The target is DnaJ homolog subfamily B member 8-like isoform X2 from lamiids, possibly a single domain of it.

Target sequence: MESSRGPPSYYSILGVNAESSDEEIRRAYLKLAMQWHPDKWTKNPTQLGEAKQKFQQIQEAYLVLSDHSKRTMYNAGAYDLDEDNEEIEVGVCLECPDLNY

Starting binder sequence: SDDTDDLVERLKDYIFDFMDDYIDEDDDDVVEILELYLRLIDLLREARRKGVPREVFIRVLEQLRELREVDDLKEIIRILENIIDDLERAISQ

Predicted structure:
Amino acid sequence: MESSRGPPSYYSILGVNAESSDEEIRRAYLKLAMQWHPDKWTKNPTQLGEAKQKFQQIQEAYLVLSDHSKRTMYNAGAYDLDEDNEEIEVGVCLECPDLNY
Amino acid sequence: SDDTDDLVERLKDYIFDFMDDYIDEDDDDVVEILELYLRLIDLLREARRKGVPREVFIRVLEQLRELREVDDLKEIIRILENIIDDLERAISQ
């Protein structure tokens, strides 16, 4: 109950809703990924840190929401159902974030 | 070296500036171009890290400049796919 604010949902991170189509999710992801791409801010060290953090959040949200199996699990609450078992859903090896470095 | 680093940065600036003109458009071809540009940015970083010769980046710049005169989004997509293909080949050498 106390984490009443909770972390923002993956849908809110991408600016879409739980009923959004795959194409709407992909479209939102691509626009945000371009906007927050770390290379856009390489000459601005203060904003570069923020851009990297946002870019990673955007990529994580898309990785889950673009995979039908992961999205179904996320919508059912299994992804956040038990925080002491977060490794159940862990895609710690997210290809996209590492490739952009 | 230093000239190549500047060239890669100019290529990225070109890409980000180009997409600023299209970012508000809700068109399937624009979305494809966004994806291709994101891939191109990643490939430019990899190509630089792998020591791809400077003349490859000069060719990419010339091709990106030609896109400004292209109005057909599907033609832009085909040109970007060719640029990506050329970069991927250069990286794998």

All structures and outcomes here are computed: a predicted score, rather than an experiment, settles each comparison.

## Mutant 1

Problem: What does p.Tyr37Ile, in helix 2 of the starting binder, do?

Solution: The predicted effect is positive. Binder Tyr37 only grazes target Met34, whereas Ile37 packs against it. A compact aliphatic group probably fits this nonpolar side chain better than a phenol ring does. The substitution is carried forward.

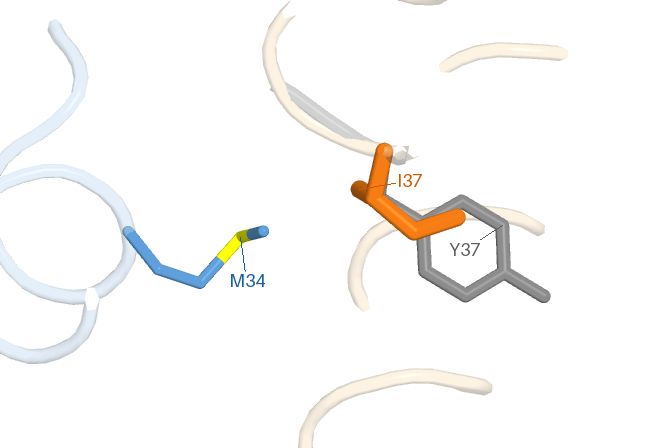
Binder p.Tyr37Ile beside target Met34, with the old side chain gray, the new one orange and the target blue, as in all close-ups. Here and below, any dashes link polar atoms that lie close in one sampled model; some don't hold up in repeat predictions, and the text doesn't count them.

## Mutant 2

Problem: Binder helix 1 receives p.Glu9Tyr and p.Met19Tyr. How does this compare with the best design so far?

Solution: It is a poorer predicted binder and is set aside. Binder Tyr9 packs against target Lys43 and hydrogen-bonds to it, but binder Asp13 loses its salt bridge to that lysine, possibly a bad trade. Binder Tyr19 contacts target Met34, as Met19 does. Neither tyrosine's effect is isolated.

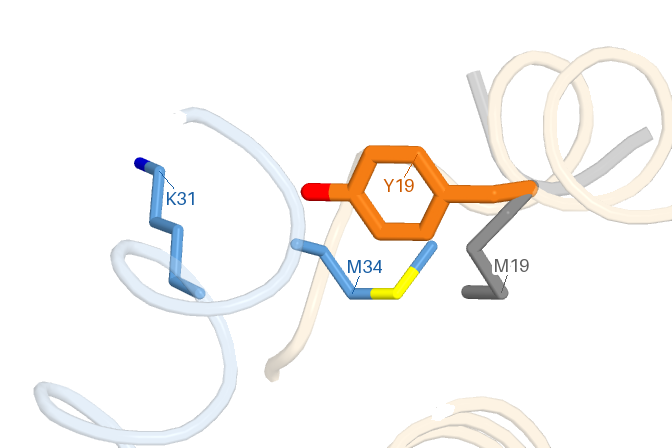
Binder p.Met19Tyr with target Lys31 and Met34.

## Mutant 3

Problem: What follows from p.Phe16Gly in binder helix 1 and p.Leu38Ser in helix 2?

Solution: Computed binding goes down sharply, and the binder cannot be placed reliably. Beforehand, its Phe16 lies against target Met34, His37, Asp39 and Lys40, and its Leu38 against target Leu30, Ala33 and Met34. Removing both large side chains probably hollows out the interface, and glycine may also loosen the helix.

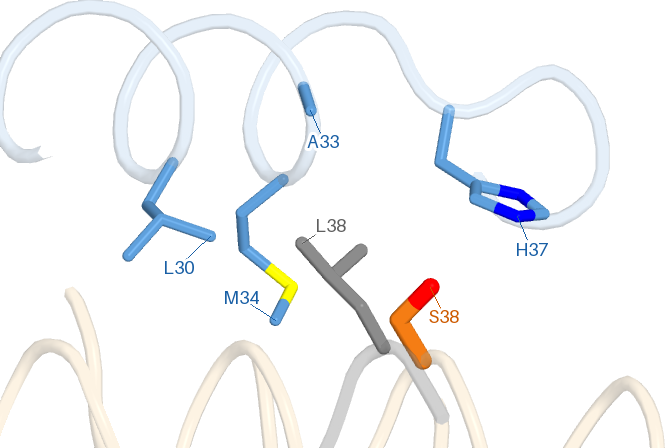
Binder p.Leu38Ser, laid onto the earlier pose, with target Leu30, Ala33, Met34 and His37.

## Mutant 4

Problem: How does the binder fare with p.Lys12Asn in helix 1, p.Ile23Tyr in the following loop and p.Glu35Asn in helix 2?

Solution: It is predicted to bind more weakly. Binder Asn12 reduces a salt bridge with target Asp39 to a hydrogen bond, while Asn35 still touches target Leu30 but lacks the bridge to Arg26. Binder Tyr23 adds hydrogen bonds to target Lys40 and the Met34 backbone, yet binder Asp20 loses its bridge to that lysine. The missing charge pairs may outweigh the gains.

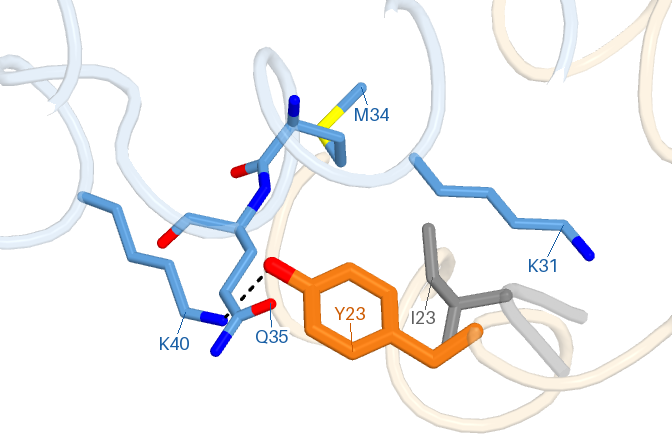
Binder p.Ile23Tyr with target Lys31, Met34, Gln35 and Lys40.

## Mutant 5

Problem: Binder helix 2 takes p.Asp28Asn, p.Glu35Phe and p.Ile41Gln. What is the result?

Solution: The mutant is far inferior by the score, and its placement is too uncertain to assign contacts. Binder Asp28 and Glu35 pair with target Arg27 and Arg26, respectively, and their neutral replacements cannot form salt bridges. That is a plausible cause, though changing binder Ile41, which skims target His37 and Asp39, may contribute.

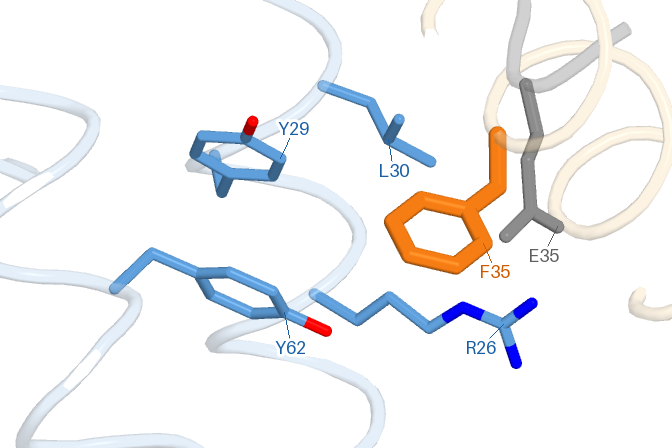
Binder p.Glu35Phe with target Arg26, Tyr29, Leu30 and Tyr62.

## Mutant 6

Problem: What happens with p.Leu38Asn alone, in binder helix 2?

Solution: Computed binding goes down. Binder Leu38 spans target Leu30, Ala33 and Met34, but Asn38 retains only Met34. Asparagine is close to leucine in size, so its polar amide is the likely mismatch with this hydrophobic patch.

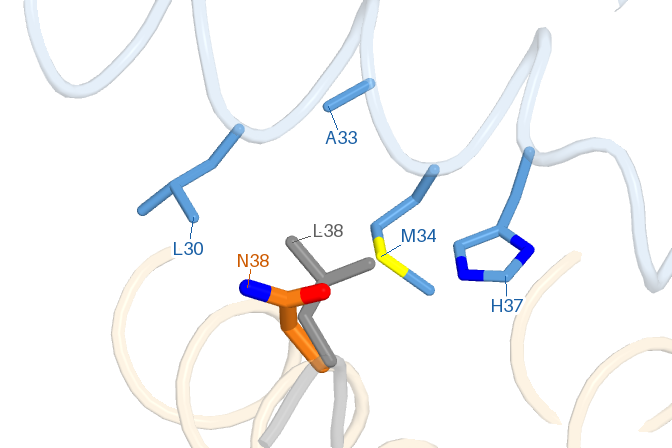
Binder p.Leu38Asn with target Leu30, Ala33, Met34 and His37.

## Mutant 7

Problem: How do p.Asp26Ile in the binder's loop and p.Leu38Met in helix 2 act together?

Solution: Their predicted effect is negative. Binder Ile26 makes a backbone hydrogen bond to target Arg27 in place of a salt bridge, and binder Glu32 loses its bridge to target Arg26. Binder Met38 keeps target Ala33 and Met34 but exchanges Leu30 for Phe55. Weaker charge pairing, altered packing or both could be responsible.

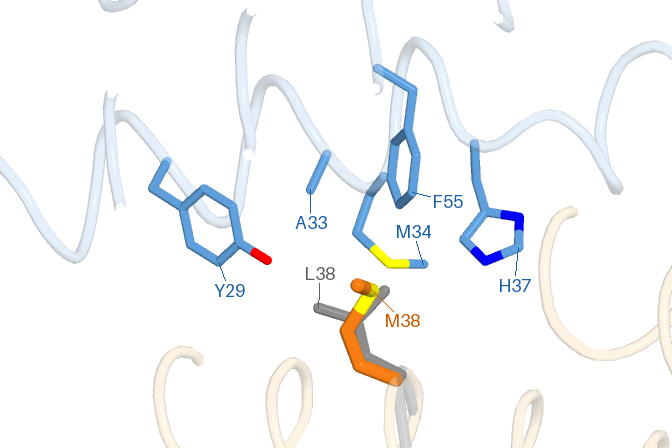
Binder p.Leu38Met, with the old binder laid onto the new pose, near target Ala33, Met34 and Phe55.

## Mutant 8

Problem: Binder helix 1 receives p.Phe16Asp and p.Met19Asp, and helix 2 p.Leu38Phe. What is predicted?

Solution: This is a much poorer predicted binder, with no dependable docking arrangement. All three original residues pack around target Met34. Two carboxylates would be costly to bury there, and phenylalanine may not fit the space that leucine fills.

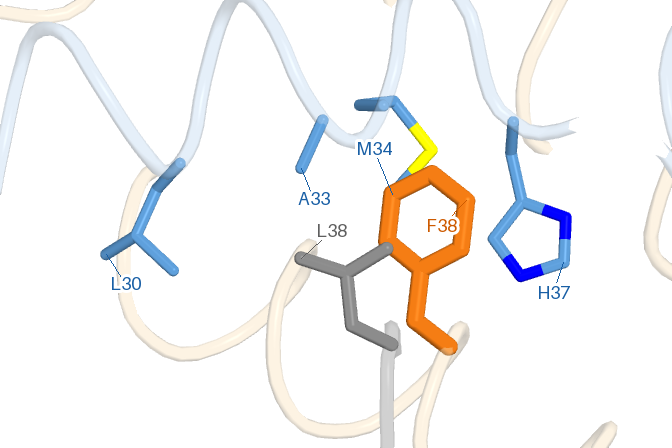
Binder p.Leu38Phe, laid onto the earlier pose, with target Leu30, Ala33, Met34 and His37.

## Mutant 9

Problem: What comes of p.Val31Ile in binder helix 2 with p.Leu61Lys in helix 3?

Solution: The mutant is predicted to bind more tightly and becomes the best design so far. Binder residue 31 rests against target Arg27 before and after, and binder residue 61 has no consistent target contact in either form. The contacts therefore do not explain the gain. Both substitutions are kept.

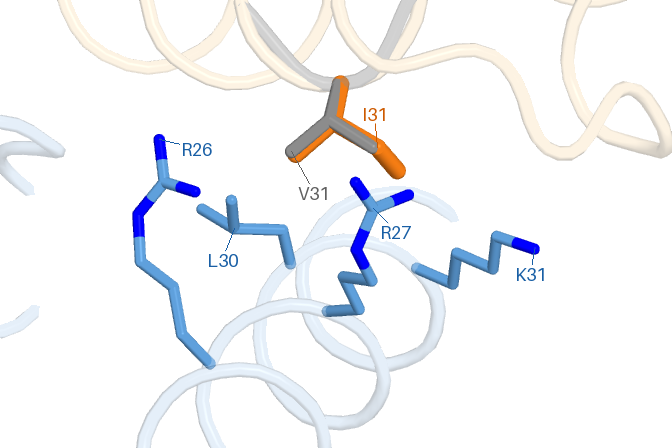
Binder p.Val31Ile, with the old binder laid onto the new pose, near target Arg26, Arg27, Leu30 and Lys31.

## Mutant 10

Problem: What is the effect of p.Val30Ala and p.Glu32Asp in binder helix 2, plus p.Val52Ile in a loop?

Solution: The predicted effect is strongly negative, and no trustworthy complex emerges. Of the original binder residues, only Glu32 steadily engages the target, through a salt bridge to Arg26. Aspartate keeps the charge but may be too short to reach. The other substitutions could affect the binder's own fold.

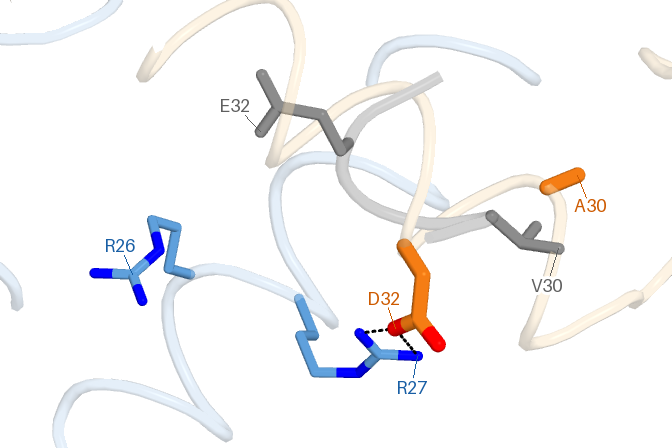
Binder p.Glu32Asp and p.Val30Ala with target Arg26 and Arg27.

## Mutant 11

Problem: The binder takes p.Glu25Leu in the loop, with p.Glu35Ile and p.Leu38Thr in helix 2. How does it rank?

Solution: It is far inferior by the score. Binder Ile35 touches target Arg26 and Leu30 without the former salt bridge, and Thr38 merely brushes target Leu30 and Met34. Binder Ile23, Leu34 and Ile37 all lose their packing against target Met34. A new backbone hydrogen bond from binder Leu25 to target Lys31 seems little compensation for a loosened hydrophobic cluster.

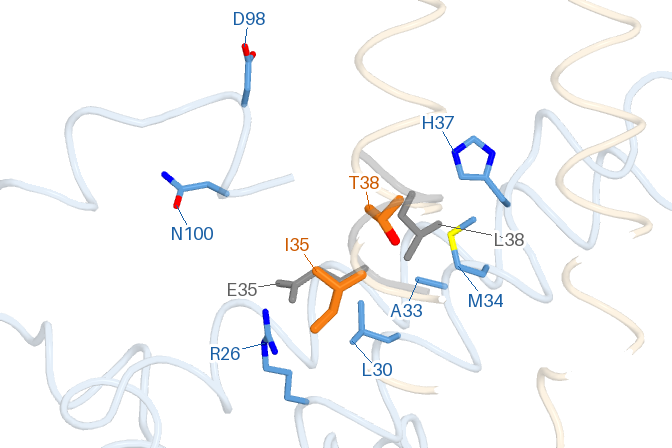
Binder p.Leu38Thr and p.Glu35Ile with target residues including Arg26, Leu30, Ala33 and Met34.

## Mutant 12

Problem: What do p.Phe16His and p.Asp20Tyr in binder helix 1 do alongside p.Leu38Tyr in helix 2?

Solution: Computed binding goes down steeply, and the binder docks differently. Its His16 leaves the site around target Met34 and only grazes Pro97, while its Tyr20 lacks the salt bridge to target Lys40. Binder Tyr38 meets target Arg26, Leu30, Leu94 and Glu95. The new rings apparently suit the original site poorly, and contacts made elsewhere need not mean improvement.

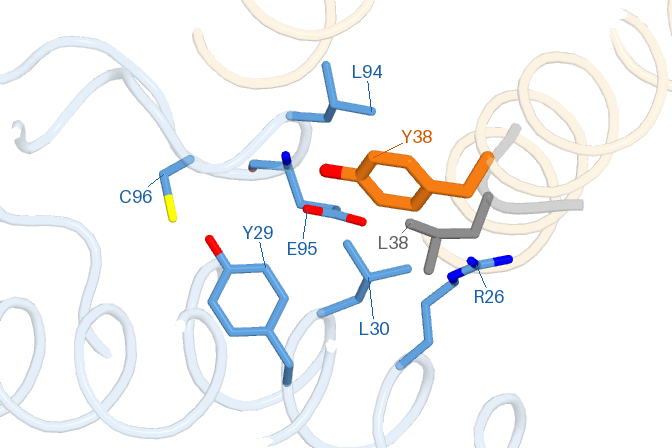
Binder p.Leu38Tyr, with the old binder laid onto the new pose, near target Arg26, Leu30, Leu94 and Glu95.

## Mutant 13

Problem: How does the binder respond to p.Glu9Ala in helix 1 and p.Glu32Asp in helix 2?

Solution: It is predicted to bind much more weakly. Binder Ala9 gives up only a faint contact with target Thr42, but Asp32 loses the bridge to target Arg26 and just skims Arg27. The binder shifts, parting its Phe16 and Ile23 from target Met34 and its Asp13 from target Lys43. Together with mutant 10, this suggests that glutamate's length matters at binder position 32, although neither mutant isolates it.

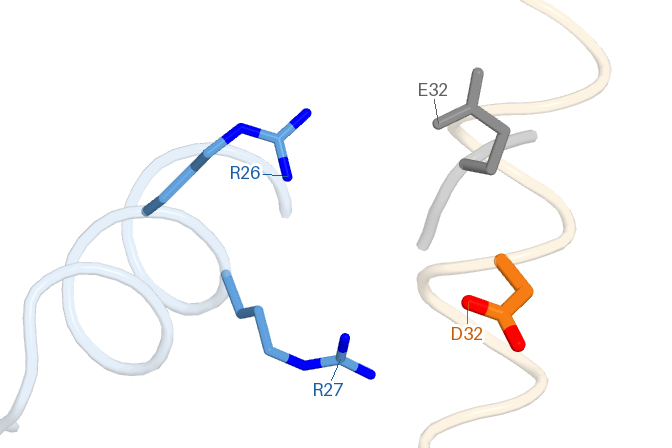
Binder p.Glu32Asp with target Arg26 and Arg27.

## Mutant 14

Problem: What results from p.Ile23Ala in the binder's loop with p.Arg39Lys and p.Ile41Thr in helix 2?

Solution: A poorer predicted binder results. Binder Ile23 packs against target Met34, whereas Ala23 only brushes target Lys31, and binder Leu38 loses target Leu30. Reduced nonpolar packing is the likeliest reason, since binder residue 39 still has no steady target partner and residue 41 remains marginal.

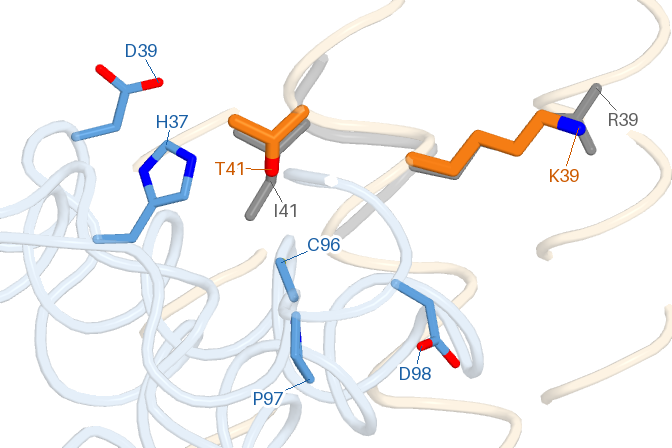
Binder p.Ile41Thr and p.Arg39Lys with target residues including His37 and Asp39.

## Mutant 15

Problem: Binder helix 2 receives p.Asp28His, p.Ile31Val and p.Arg39Leu. Which way does computed binding move?

Solution: Computed binding goes down by a large margin. Binder His28 loses the salt bridge to target Arg27, although the restored Val31 still touches that arginine. Binder Leu39 makes no lasting target contact, and Leu38 slips off target Leu30. As in mutant 5, removing the acid at position 28 is a plausible but unproven cause.

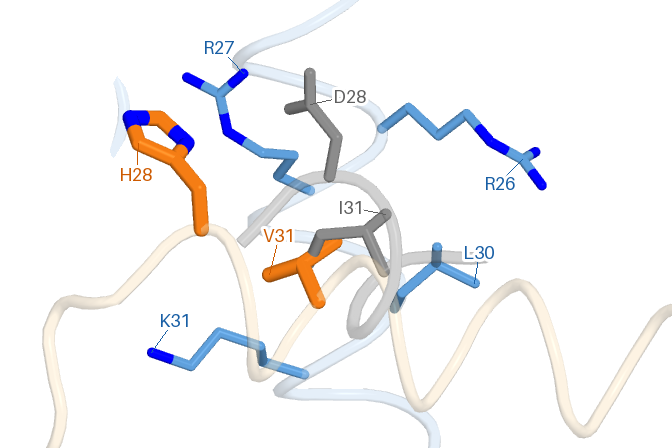
Binder p.Ile31Val and p.Asp28His with target Arg26, Arg27, Leu30 and Lys31.

## Mutant 16

Problem: What do p.Leu34Met and p.Asp42Ala do in binder helix 2?

Solution: The predicted effect is about neutral, and neither is kept. The binder's new methionine meets target Leu30, Lys31 and Met34 as leucine does, suggesting tolerance for similar nonpolar side chains. Binder Ala42 drops a faint contact with target His37, and binder Leu38 loses target Leu30, with no clear net cost.

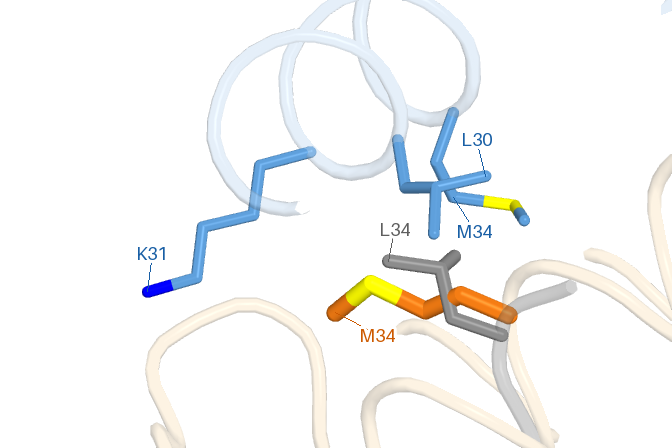
Binder p.Leu34Met with target Leu30, Lys31 and Met34.

## Mutant 17

Problem: How does p.Asp21Gly in binder helix 1, with p.Leu34Ile and p.Ile41Leu in helix 2, compare with the best design so far?

Solution: The mutant is superior by the score, and all three substitutions are kept. Binder Leu41 packs against target His37, which Ile41 scarcely reaches. Binder Ile34 keeps target Leu30 and Met34, while contact with target Lys31 passes to binder Ile31. Binder residue 21 has no steady target contact either way. Better shape matching may explain the gain, but no single substitution can be credited.

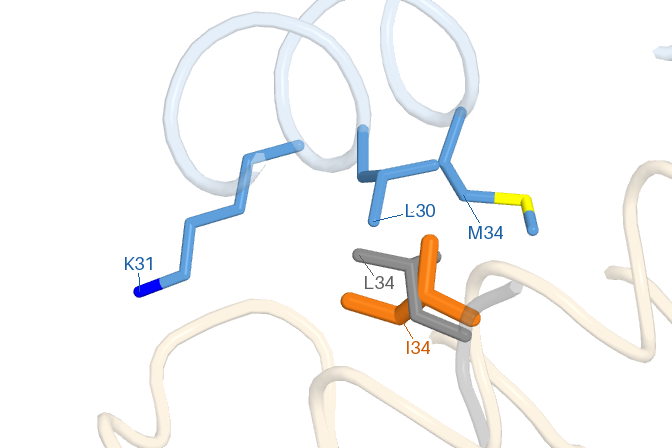
Binder p.Leu34Ile with target Leu30, Lys31 and Met34.

## The resulting design

Mutant 17 is the best overall, a far better predicted binder than the start, with a confidently modelled interface. It carries p.Asp21Gly, p.Val31Ile, p.Leu34Ile, p.Tyr37Ile, p.Ile41Leu and p.Leu61Lys.

Final binder sequence: SDDTDDLVERLKDYIFDFMDGYIDEDDDDVIEIIELILRLLDLLREARRKGVPREVFIRVKEQLRELREVDDLKEIIRILENIIDDLERAISQ

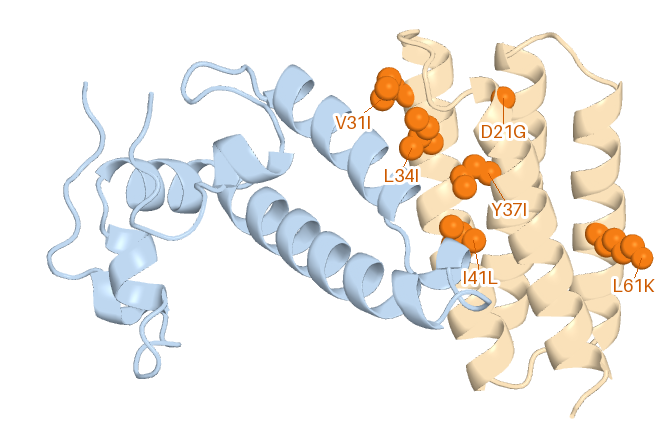
The whole final complex, with the target pale blue, the binder pale orange and side chains that differ from the start as orange spheres.

## What this target wants

The predictions favor a hydrophobic cluster around target Met34, built from binder Phe16, Met19, Ile23, Ile34, Ile37 and Leu38. Single substitutions support isoleucine over tyrosine at 37 and leucine over asparagine at 38, where leucine also covers target Leu30 and Ala33. Binder Ile31 and Leu41 extend the packing to target Arg27, Lys31 and His37.

Around this cluster, they favor complementary charges: binder Asp26 and Asp28 for target Arg27, binder Glu32 and Glu35 for target Arg26, binder Asp13 for target Lys43, and binder Lys12 and Arg45 for target Asp39.

Mostly on the evidence of combined substitutions, the predictions argue against replacing binder Phe16 or Leu38, putting small or polar residues into the cluster, neutralizing the acids that face the target's arginines, and shortening binder Glu32 to aspartate.